Nanobody design against a halobacterial output domain

The binder, a nanobody, covers a largely hydrophobic patch between a helix and a strand of a halobacterial output domain-containing protein from Halostagnicola. Numbering is sequential along each chain, not by an antibody scheme. All structures and outcomes here are predictions, and none has been checked by experiment.

Target: MDLIRSNELTESHCIWDLIDAIAEVKEVEPSQLPPIYDTIDPEPIAALINDSGTDFELTFEYEDLQIRITPDRYQISADGEIATESDW

Starting nanobody: DVQLVESGGGLVQPGGSLRLSCAASGRTFSTKMMGWFRQAPGKAREFVVAILGNITISDAVSLEGRFTISRDNAKNTVYLQINSLRPEDTAVYYCASRGDGDFRGFNNEDAYEYWGQGTLVTVSS

Computed backbone of the complex, before any changes:
């Protein structure tokens, strides 16, 4: 299976980048985070990010962080302040 | 089948706030995408905001953060908080539901299977 073609863990580096950024903000290893799929289904999110014709903004909470996702970038906030943000 | 009933509409002054409710009955509510749409007189129905689980979805070019969706799973109810109301927000507001958990088509009314009858919000000028 092609890592980029994996539906969740390895196909979408957007989700990998997000998970890595979350782990960095929480100052833990990614393996120490609760599985993100217990909070959200990353497969439909990856599909939206890869859909060049759709403009969107997704927001949700994960591990006391506020996550904001658009087609071009992500933003992670803690306690109402931006902790990190990056382009995909 | 799912029945959706909106409430909370009414006449409000510009700059005011209003909270709409959408009570759902029937099927399991918490796993469905719920959306709010609105239709001003003589205009096409337009997407406002949607929620799936704890995830809020809006158009990046849509409303300036004045519309907030939330849900109360214990009451099978979705809410739309409308702040800083303007006369152009005058419309019939509809709650809608789609049968799967897919975000694709979140702003396409044709993707939603169940609709309420709407609640009228009038913002006086």
């Amino acid at each position: 299976m092609d890592l980029i073609r994996s539906n969740e863990l390895t196909e979408s580096h957007c989700i990998w980048d997000l998970i890595d950024a979350i782990a960095e903000v929480k100052e833990v290893e990614p393996s120490q985070l609760p599985p993100i799929y217990d909070t959200i289904d990353p497969e439909p999110i990856a599909a939206l990010i890869n859909d060049s014709g759709t403009d969107f903004e997704l927001t949700f909470e994960y591990e006391d962080l506020q996550i904001r996702i658009t087609p071009d970038r992500y933003q992670i906030s803690a306690d109402g302040e931006i902790a990190t943000e990056s382009d995909w | 089948d799912v029945q959706l009933v909106e409430s909370g509409g009414g006449l409000v002054q510009p700059g005011g706030s209003l909270r709409l409710s959408c009570a759902a009955s029937g099927r399991t509510f918490s796993t469905k995408m719920m959306g709010w749409f609105r239709q001003a007189p003589g205009k096409a129905r337009e997407f406002v905001v949607a929620i799936l689980g704890n995830i809020t979805i809006s158009d990046a070019v849509s409303l300036e953060g004045r519309f907030t969706i939330s849900r109360d799973n214990a009451k099978n109810t979705v809410y739309l908080q409308i702040n800083s109301l303007r006369p152009e927000d005058t419309a019939v507001y509809y709650c809608a539901s789609r049968g799967d958990g897919d975000f694709r088509g979140f702003n396409n009314e044709d993707a939603y299977e169940y609709w309420g009858q709407g609640t009228l919000v009038t913002v006086s000028s």

The target's helix contributes Pro44, Ile45 and Leu48, its strand runs from Glu57 to Phe60, and nearby loops add Ile40, Thr54, Asp55 and Phe56. The nanobody's CDR2 pairs with the strand while CDR3 lies against the helix. Every change is in the nanobody, and each candidate is built from and compared with the reference, the best design so far.

Candidate 1. Ile57Phe and Ser58Asp alter CDR2, and Phe106Leu alters CDR3. Ile57 packs on target Leu58, Ser58 makes a backbone hydrogen bond with target Glu57, and Phe106 rests on target Leu48, Thr54 and Phe56. By the model, this candidate is far less likely to bind, and it has no reliable pose. Crowding at 57, an acid facing target Glu57 or the lost ring at 106 could each contribute.

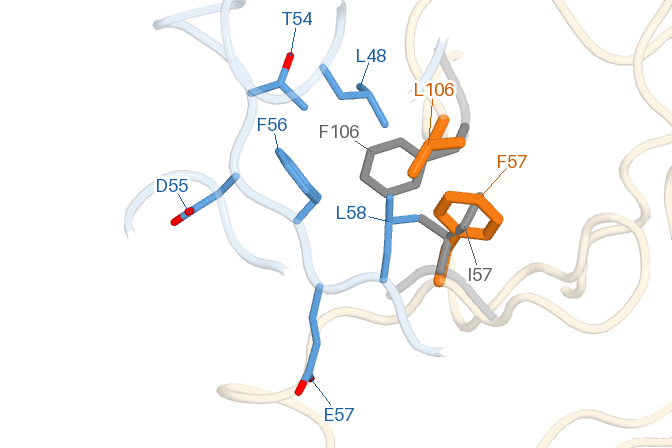
Phe106Leu and Ile57Phe overlaid on the reference pose near target Leu48, Phe56 and Leu58, with old side chains gray, new ones orange and target residues blue. Dashes in these pictures mark polar contacts in a single prediction; the text goes by what most predictions agree on, which may be fewer bonds.

Candidate 2. Ile55Pro, Ser58Gly and Asp59Tyr all fall in CDR2. Ile55 sits against target Ile40, Leu58 and Phe60, Ser58 pairs with the strand, and Asp59 grazes target Asp55 and Phe56. Predicted binding becomes much less likely, with no dependable placement. Proline restricts the backbone and glycine loosens it, so either may upset strand pairing.

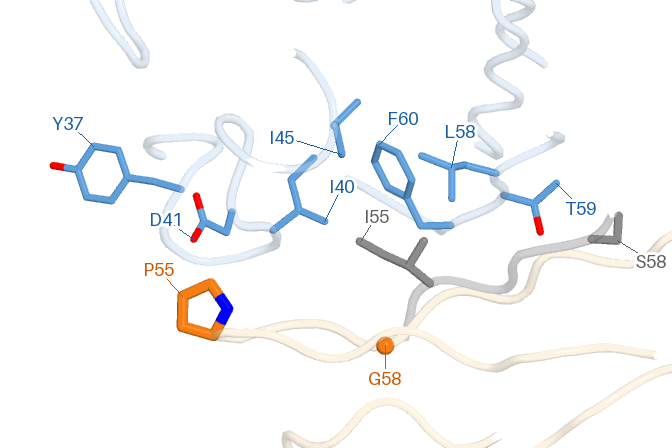
Ile55Pro and Ser58Gly overlaid on the reference pose beside target Ile40, Leu58 and Phe60.

Candidate 3. Phe103Ile, Arg104Lys and Phe106Tyr change CDR3. Phe103 covers target Pro44, Ile45 and Leu48, Arg104 brushes target Ala47 and Leu48, and Phe106 lies on target Leu48, Thr54 and Phe56. The model finds binding about as likely as before. Ile103 keeps target Pro44 and Leu48, Lys104 brushes only Ala47, and Tyr106 packs only on Phe56. Preserving each side chain's general character may be enough here.

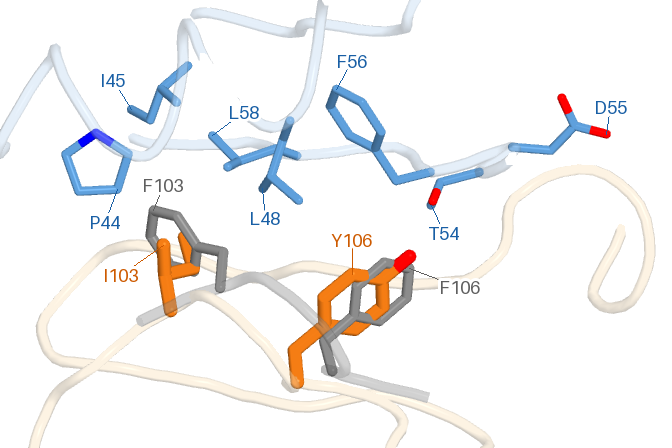
Phe103Ile and Phe106Tyr near target Pro44, Leu48 and Phe56.

Candidate 4. Ile57Thr replaces a side chain touching target Leu58, and Phe106Tyr one touching target Leu48, Thr54 and Phe56. This pair is less likely to bind, by the model. Thr57 still meets target Leu58, while Tyr106 keeps only Phe56. New hydrogen bonds, from Asn54 to the backbone of target Thr39 and from Ser58 to target Glu57, do not compensate, nor does Ile55 reaching target Ile45. A polar hydroxyl at 57 may suit the leucine poorly.

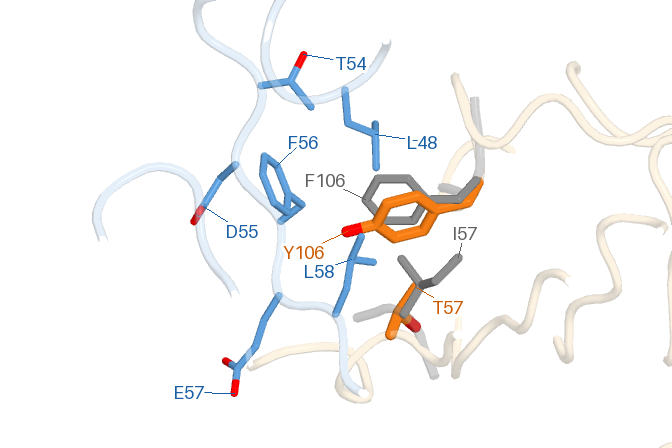
Phe106Tyr and Ile57Thr beside target Leu48, Phe56 and Leu58.

Candidate 5. Ile55Ser shrinks the residue lying on target Ile40, Leu58 and Phe60, and Phe106Tyr adds a hydroxyl to the ring by target Thr54. The predicted likelihood of binding hardly moves. Ser55 only skims its site, and Phe103 leaves the helix. However, Tyr106 packs on target Leu48 and Phe56 and hydrogen-bonds to Thr54. Ile57 gains target Phe56, Asp102 gains target Pro44, and framework Ala60 forms a backbone bond with target Asp55. Gains and losses may cancel.

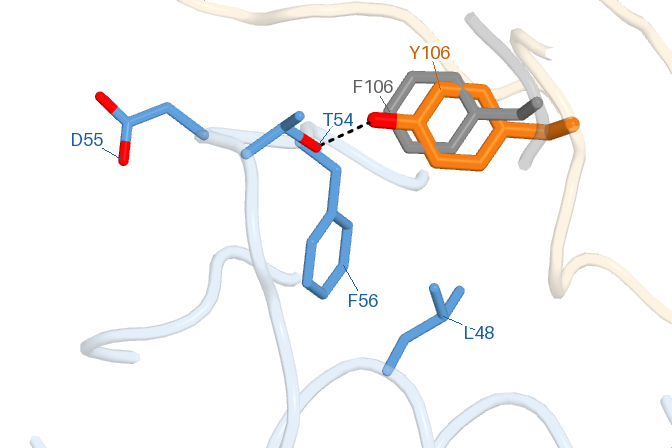
Phe106Tyr with target Leu48, Thr54 and Phe56.

Candidate 6. Thr56His and Ser58Asn replace the residues whose backbones bond to target Thr59 and Glu57. The model rates this candidate about equally likely to bind. Both backbone bonds persist, and Asn58 adds another hydrogen bond to target Glu57. Main-chain pairing probably explains the tolerance for these side chains.

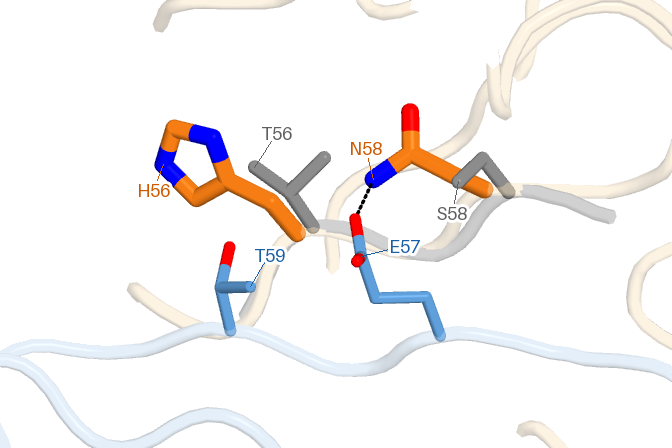
Ser58Asn and Thr56His opposite target Glu57 and Thr59.

Candidate 7. Asn54Trp and Asp102Trp put large rings in CDR2 and CDR3. Asn54 lightly touches target Thr59 and Phe60, and Asp102 has no lasting contact. The design is far less likely to bind in the model, which cannot place it with confidence. The bulk may obstruct the interface or reshape a loop.

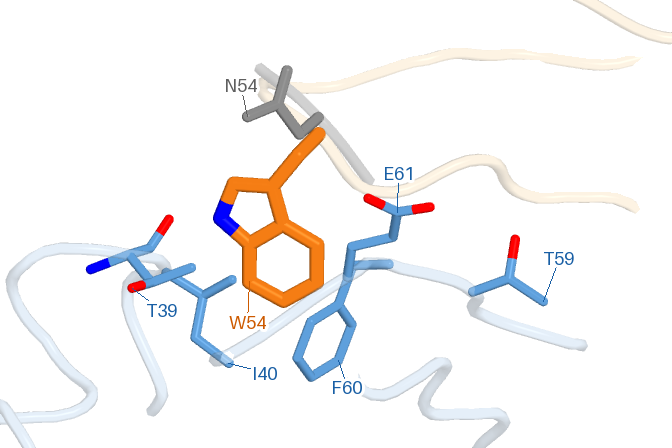
Asn54Trp overlaid on the reference pose near target Thr39, Thr59 and Phe60.

Candidate 8. Lys32Ala in CDR1 and Asn108Ser in CDR3 change residues with no stable target contact. Binding is predicted to be about as likely as for the reference. Both positions stay off the target, which probably explains the result, although Ile57 picks up target Phe56 and Phe103 picks up target Leu58.

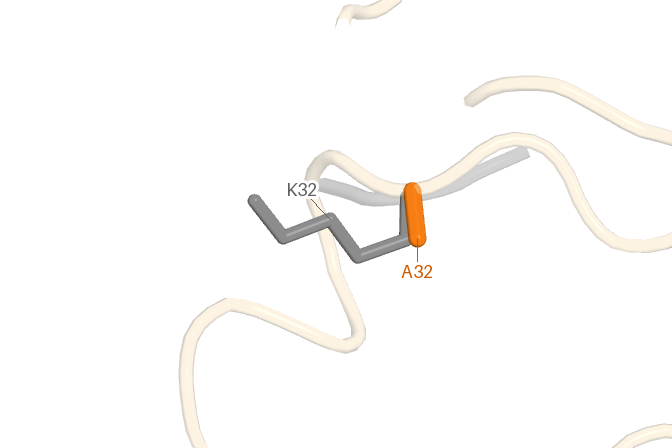
Lys32Ala, with no target residue close enough to draw.

Candidate 9. Asp59Tyr, Arg104Val and Phe106Asp come together. Asp59 grazes target Asp55 and Phe56, Arg104 skims the helix, and Phe106 packs on target Leu48, Thr54 and Phe56. By the model, binding is much less likely, and no trustworthy pose emerges. A charge on that hydrophobic surface is a plausible cause, but Asp59Tyr also appears in candidate 2 and may share the blame.

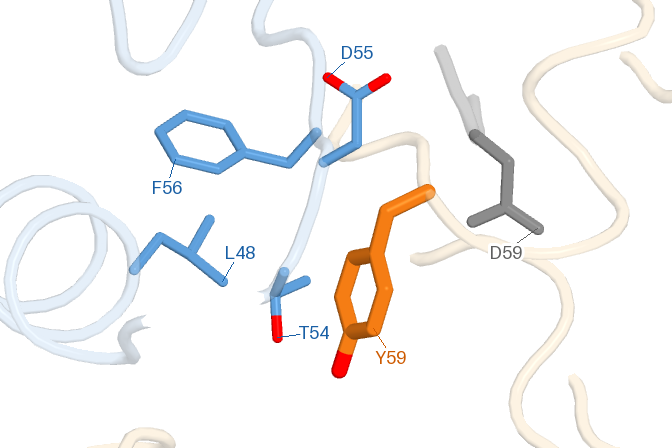
Asp59Tyr near target Asp55 and Phe56.

Candidate 10. Ile55Ser accompanies Phe103Trp and Arg104Pro. Ile55 contacts target Ile40, Leu58 and Phe60, Phe103 lies on the helix, and Arg104 brushes it. The model makes this candidate far less likely to bind and leaves its pose uncertain. Since candidate 5 tolerates Ser55, suspicion falls on a bulkier, stiffer CDR3, though the effects may combine.

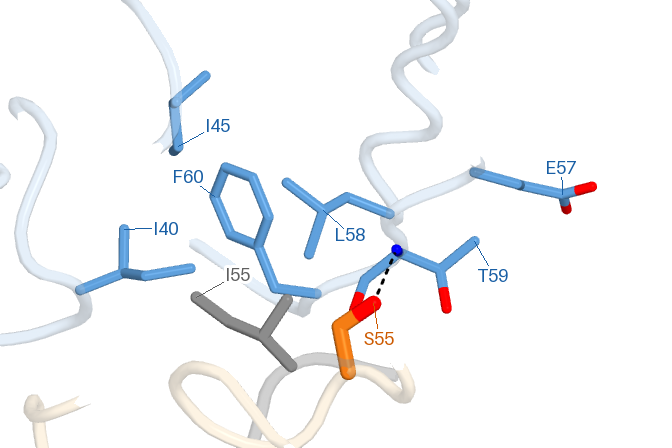
Ile55Ser beside target Ile40, Leu58 and Phe60.

Candidate 11. Ile55Val trims the side chain on target Ile40, Leu58 and Phe60, and Gly101Ser changes a CDR3 residue that grazes target Pro44. The result is more likely to bind, by the model, and becomes the reference. Val55 and Ser101 keep their predecessors' contacts, while Ile57 gains target Phe56, Phe103 gains target Leu58 and Arg104 packs on target Asp51. Valine may let the loops settle closer, or serine may steady CDR3; neither change is tried alone.

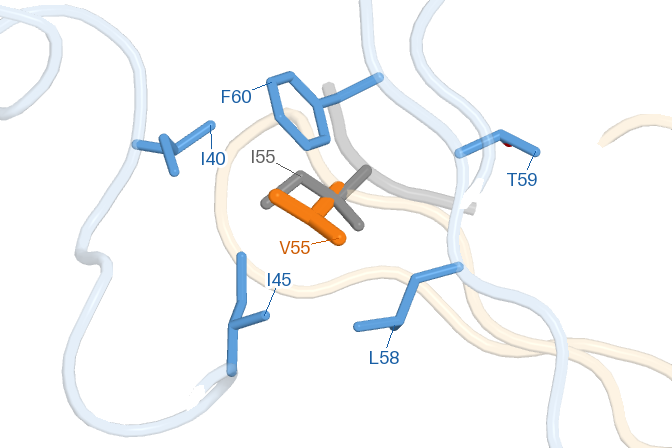
Ile55Val against target Ile40, Leu58 and Phe60.

Candidate 12. The changes are Ile57Tyr, Asp59Gly and Ser101Ala. Ile57 packs on target Phe56 and Leu58, Asp59 brushes target Asp55 and Phe56, and Ser101 grazes target Pro44. Modelled binding is far less likely. Tyr57 trades target Phe56 for Leu48, and Gly59 and Ala101 lose touch with the target. Phe103 shifts from target Ile45 and Leu58 toward Ala47, and Arg104 loses target Leu48. The ring at 57 may be displacing CDR3.

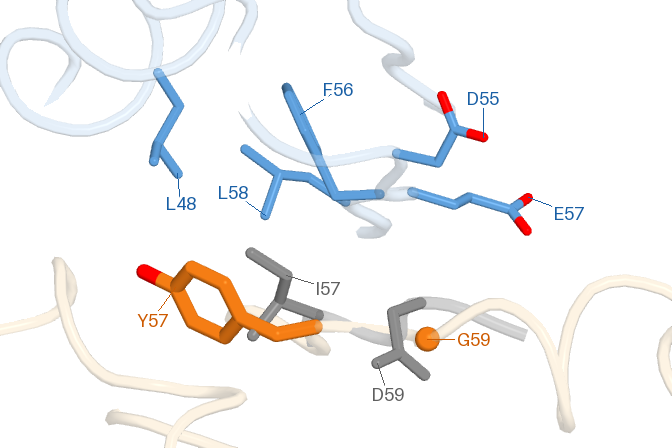
Ile57Tyr and Asp59Gly near target Leu48, Asp55, Phe56 and Leu58.

Candidate 13. Thr56Glu, Ile57Val and Phe103Leu span both loops. Thr56 pairs with target Thr59, Ile57 packs on target Phe56 and Leu58, and Phe103 touches the helix and target Leu58. The model judges this candidate more likely to bind, so all these changes pass into the new reference. Glu56 keeps the backbone bond and adds another hydrogen bond to target Thr59. Val57 retains target Leu58, and Leu103 retains Pro44, Ile45 and Leu48. Leu52 gains target Pro44, and Phe106 packs more on target Leu48. Smaller hydrophobic side chains may fit together better, though the added bond could also matter.

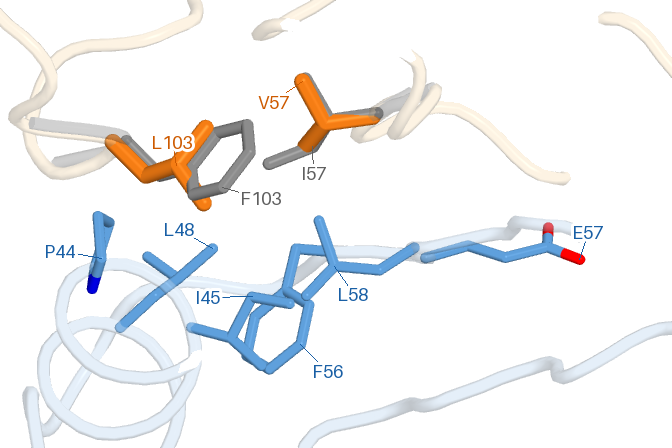
Phe103Leu and Ile57Val against target Pro44, Ile45, Leu48 and Leu58.

Candidate 14. Asn54Ala shortens a residue that skims target Thr59 and Phe60, and Ala111Asn changes a CDR3 residue with no steady contact. The design is about as likely to bind, by the model. Ala54 also brushes target Thr39 and Ile40, and Asn111 stays clear. The amide at 54 appears dispensable.

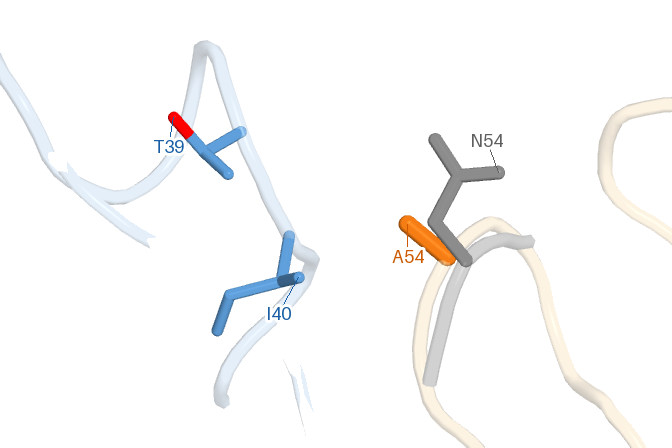
Asn54Ala near target Thr39 and Ile40.

Candidate 15. Lys32Ala, away from the interface, joins Ser58Arg at the backbone bond to target Glu57. Predicted binding is neither clearly more nor less likely. Arg58 keeps that bond but forms no salt bridge with the glutamate, which may be why its charge brings no benefit. Ala32 remains out of contact, and Ala60 packs on target Asp55.

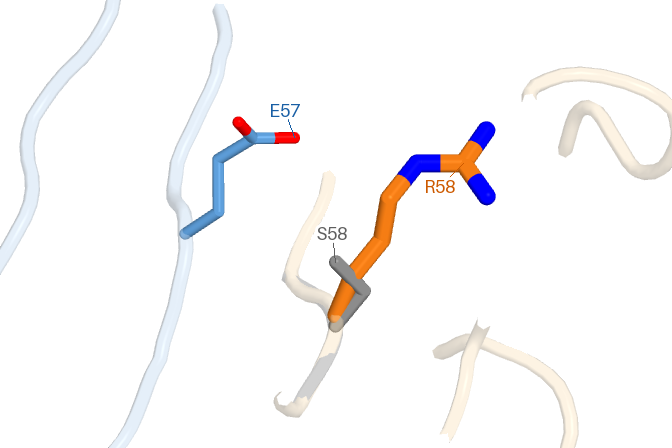
Ser58Arg opposite target Glu57.

Candidate 16. Asn54Leu and Val55Phe enlarge CDR2 residues, alongside Arg104Lys. Asn54 grazes the strand, Val55 now packs on target Ile40, Ile45, Leu58 and Phe60, and Arg104 lies on target Leu48 and Asp51. This combination is much less likely to bind, by the model. Phe55 loses target Ile40, Lys104 loses target Leu48, and Leu54 makes only glancing contacts. Candidate 3 tolerates the lysine, so crowding in CDR2 is the likelier cause.

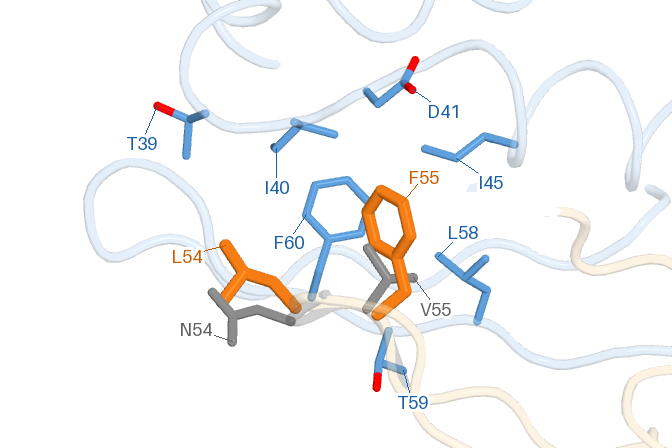
Val55Phe and Asn54Leu near target Thr39, Ile40, Ile45 and Phe60.

Candidate 17. Leu52Val shortens a CDR2 residue resting on target Pro44, and Val55Ile restores the original residue against target Ile40, Ile45, Leu58 and Phe60. By the model, the pair is less likely to bind. Val52 no longer reaches the proline, while Ile55 keeps the same partners. The lost contact may explain the decline, though the extra bulk at 55 could contribute.

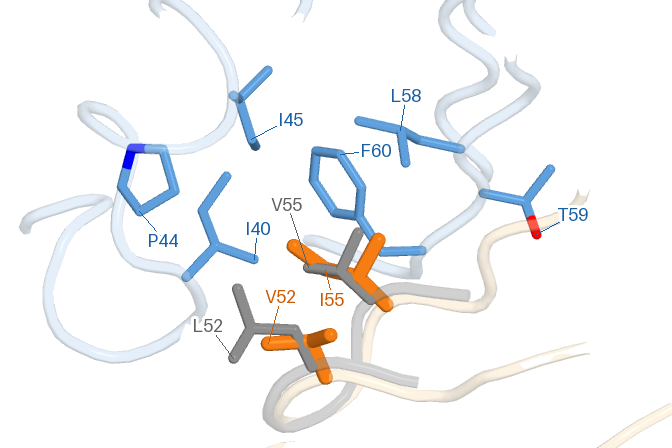
Val55Ile and Leu52Val near target Ile40, Pro44, Ile45 and Leu58.

Candidate 13 is the best overall, carrying Ile55Val, Thr56Glu, Ile57Val, Gly101Ser and Phe103Leu. The model places it confidently and finds it far more likely to bind than the starting nanobody.

Final nanobody: DVQLVESGGGLVQPGGSLRLSCAASGRTFSTKMMGWFRQAPGKAREFVVAILGNVEVSDAVSLEGRFTISRDNAKNTVYLQINSLRPEDTAVYYCASRGDSDLRGFNNEDAYEYWGQGTLVTVSS

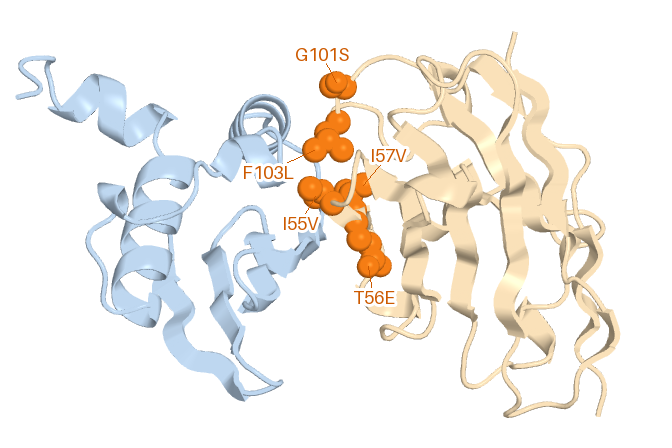
The final complex, with the target pale blue, the nanobody pale orange and side chains that differ from the start as orange spheres.

For this target, the predictions favor backbone pairing with the strand, flanked by modestly sized hydrophobic side chains. Binder positions 56 and 58 pair with target Thr59 and Glu57 and accept several polar residues, with Glu56 adding a hydrogen bond. Valine suits binder position 55, among target Ile40, Ile45, Leu58 and Phe60, and position 57, on target Leu58. Leucines at binder positions 52 and 103 cover the helix around target Pro44. Binder Arg104 lies along target Leu48 and Asp51, and position 106 favors an aromatic ring by target Phe56.

The predictions disfavor bulky residues at binder positions 54, 55 and 57, tryptophan at 102 or 103, and proline or added glycine in the contacting stretches. Acids at 58 or 106, threonine at 57, shortening Leu52 and replacing Asp59 also warrant caution. Each of these appears only alongside other changes, so its individual cost is an inference.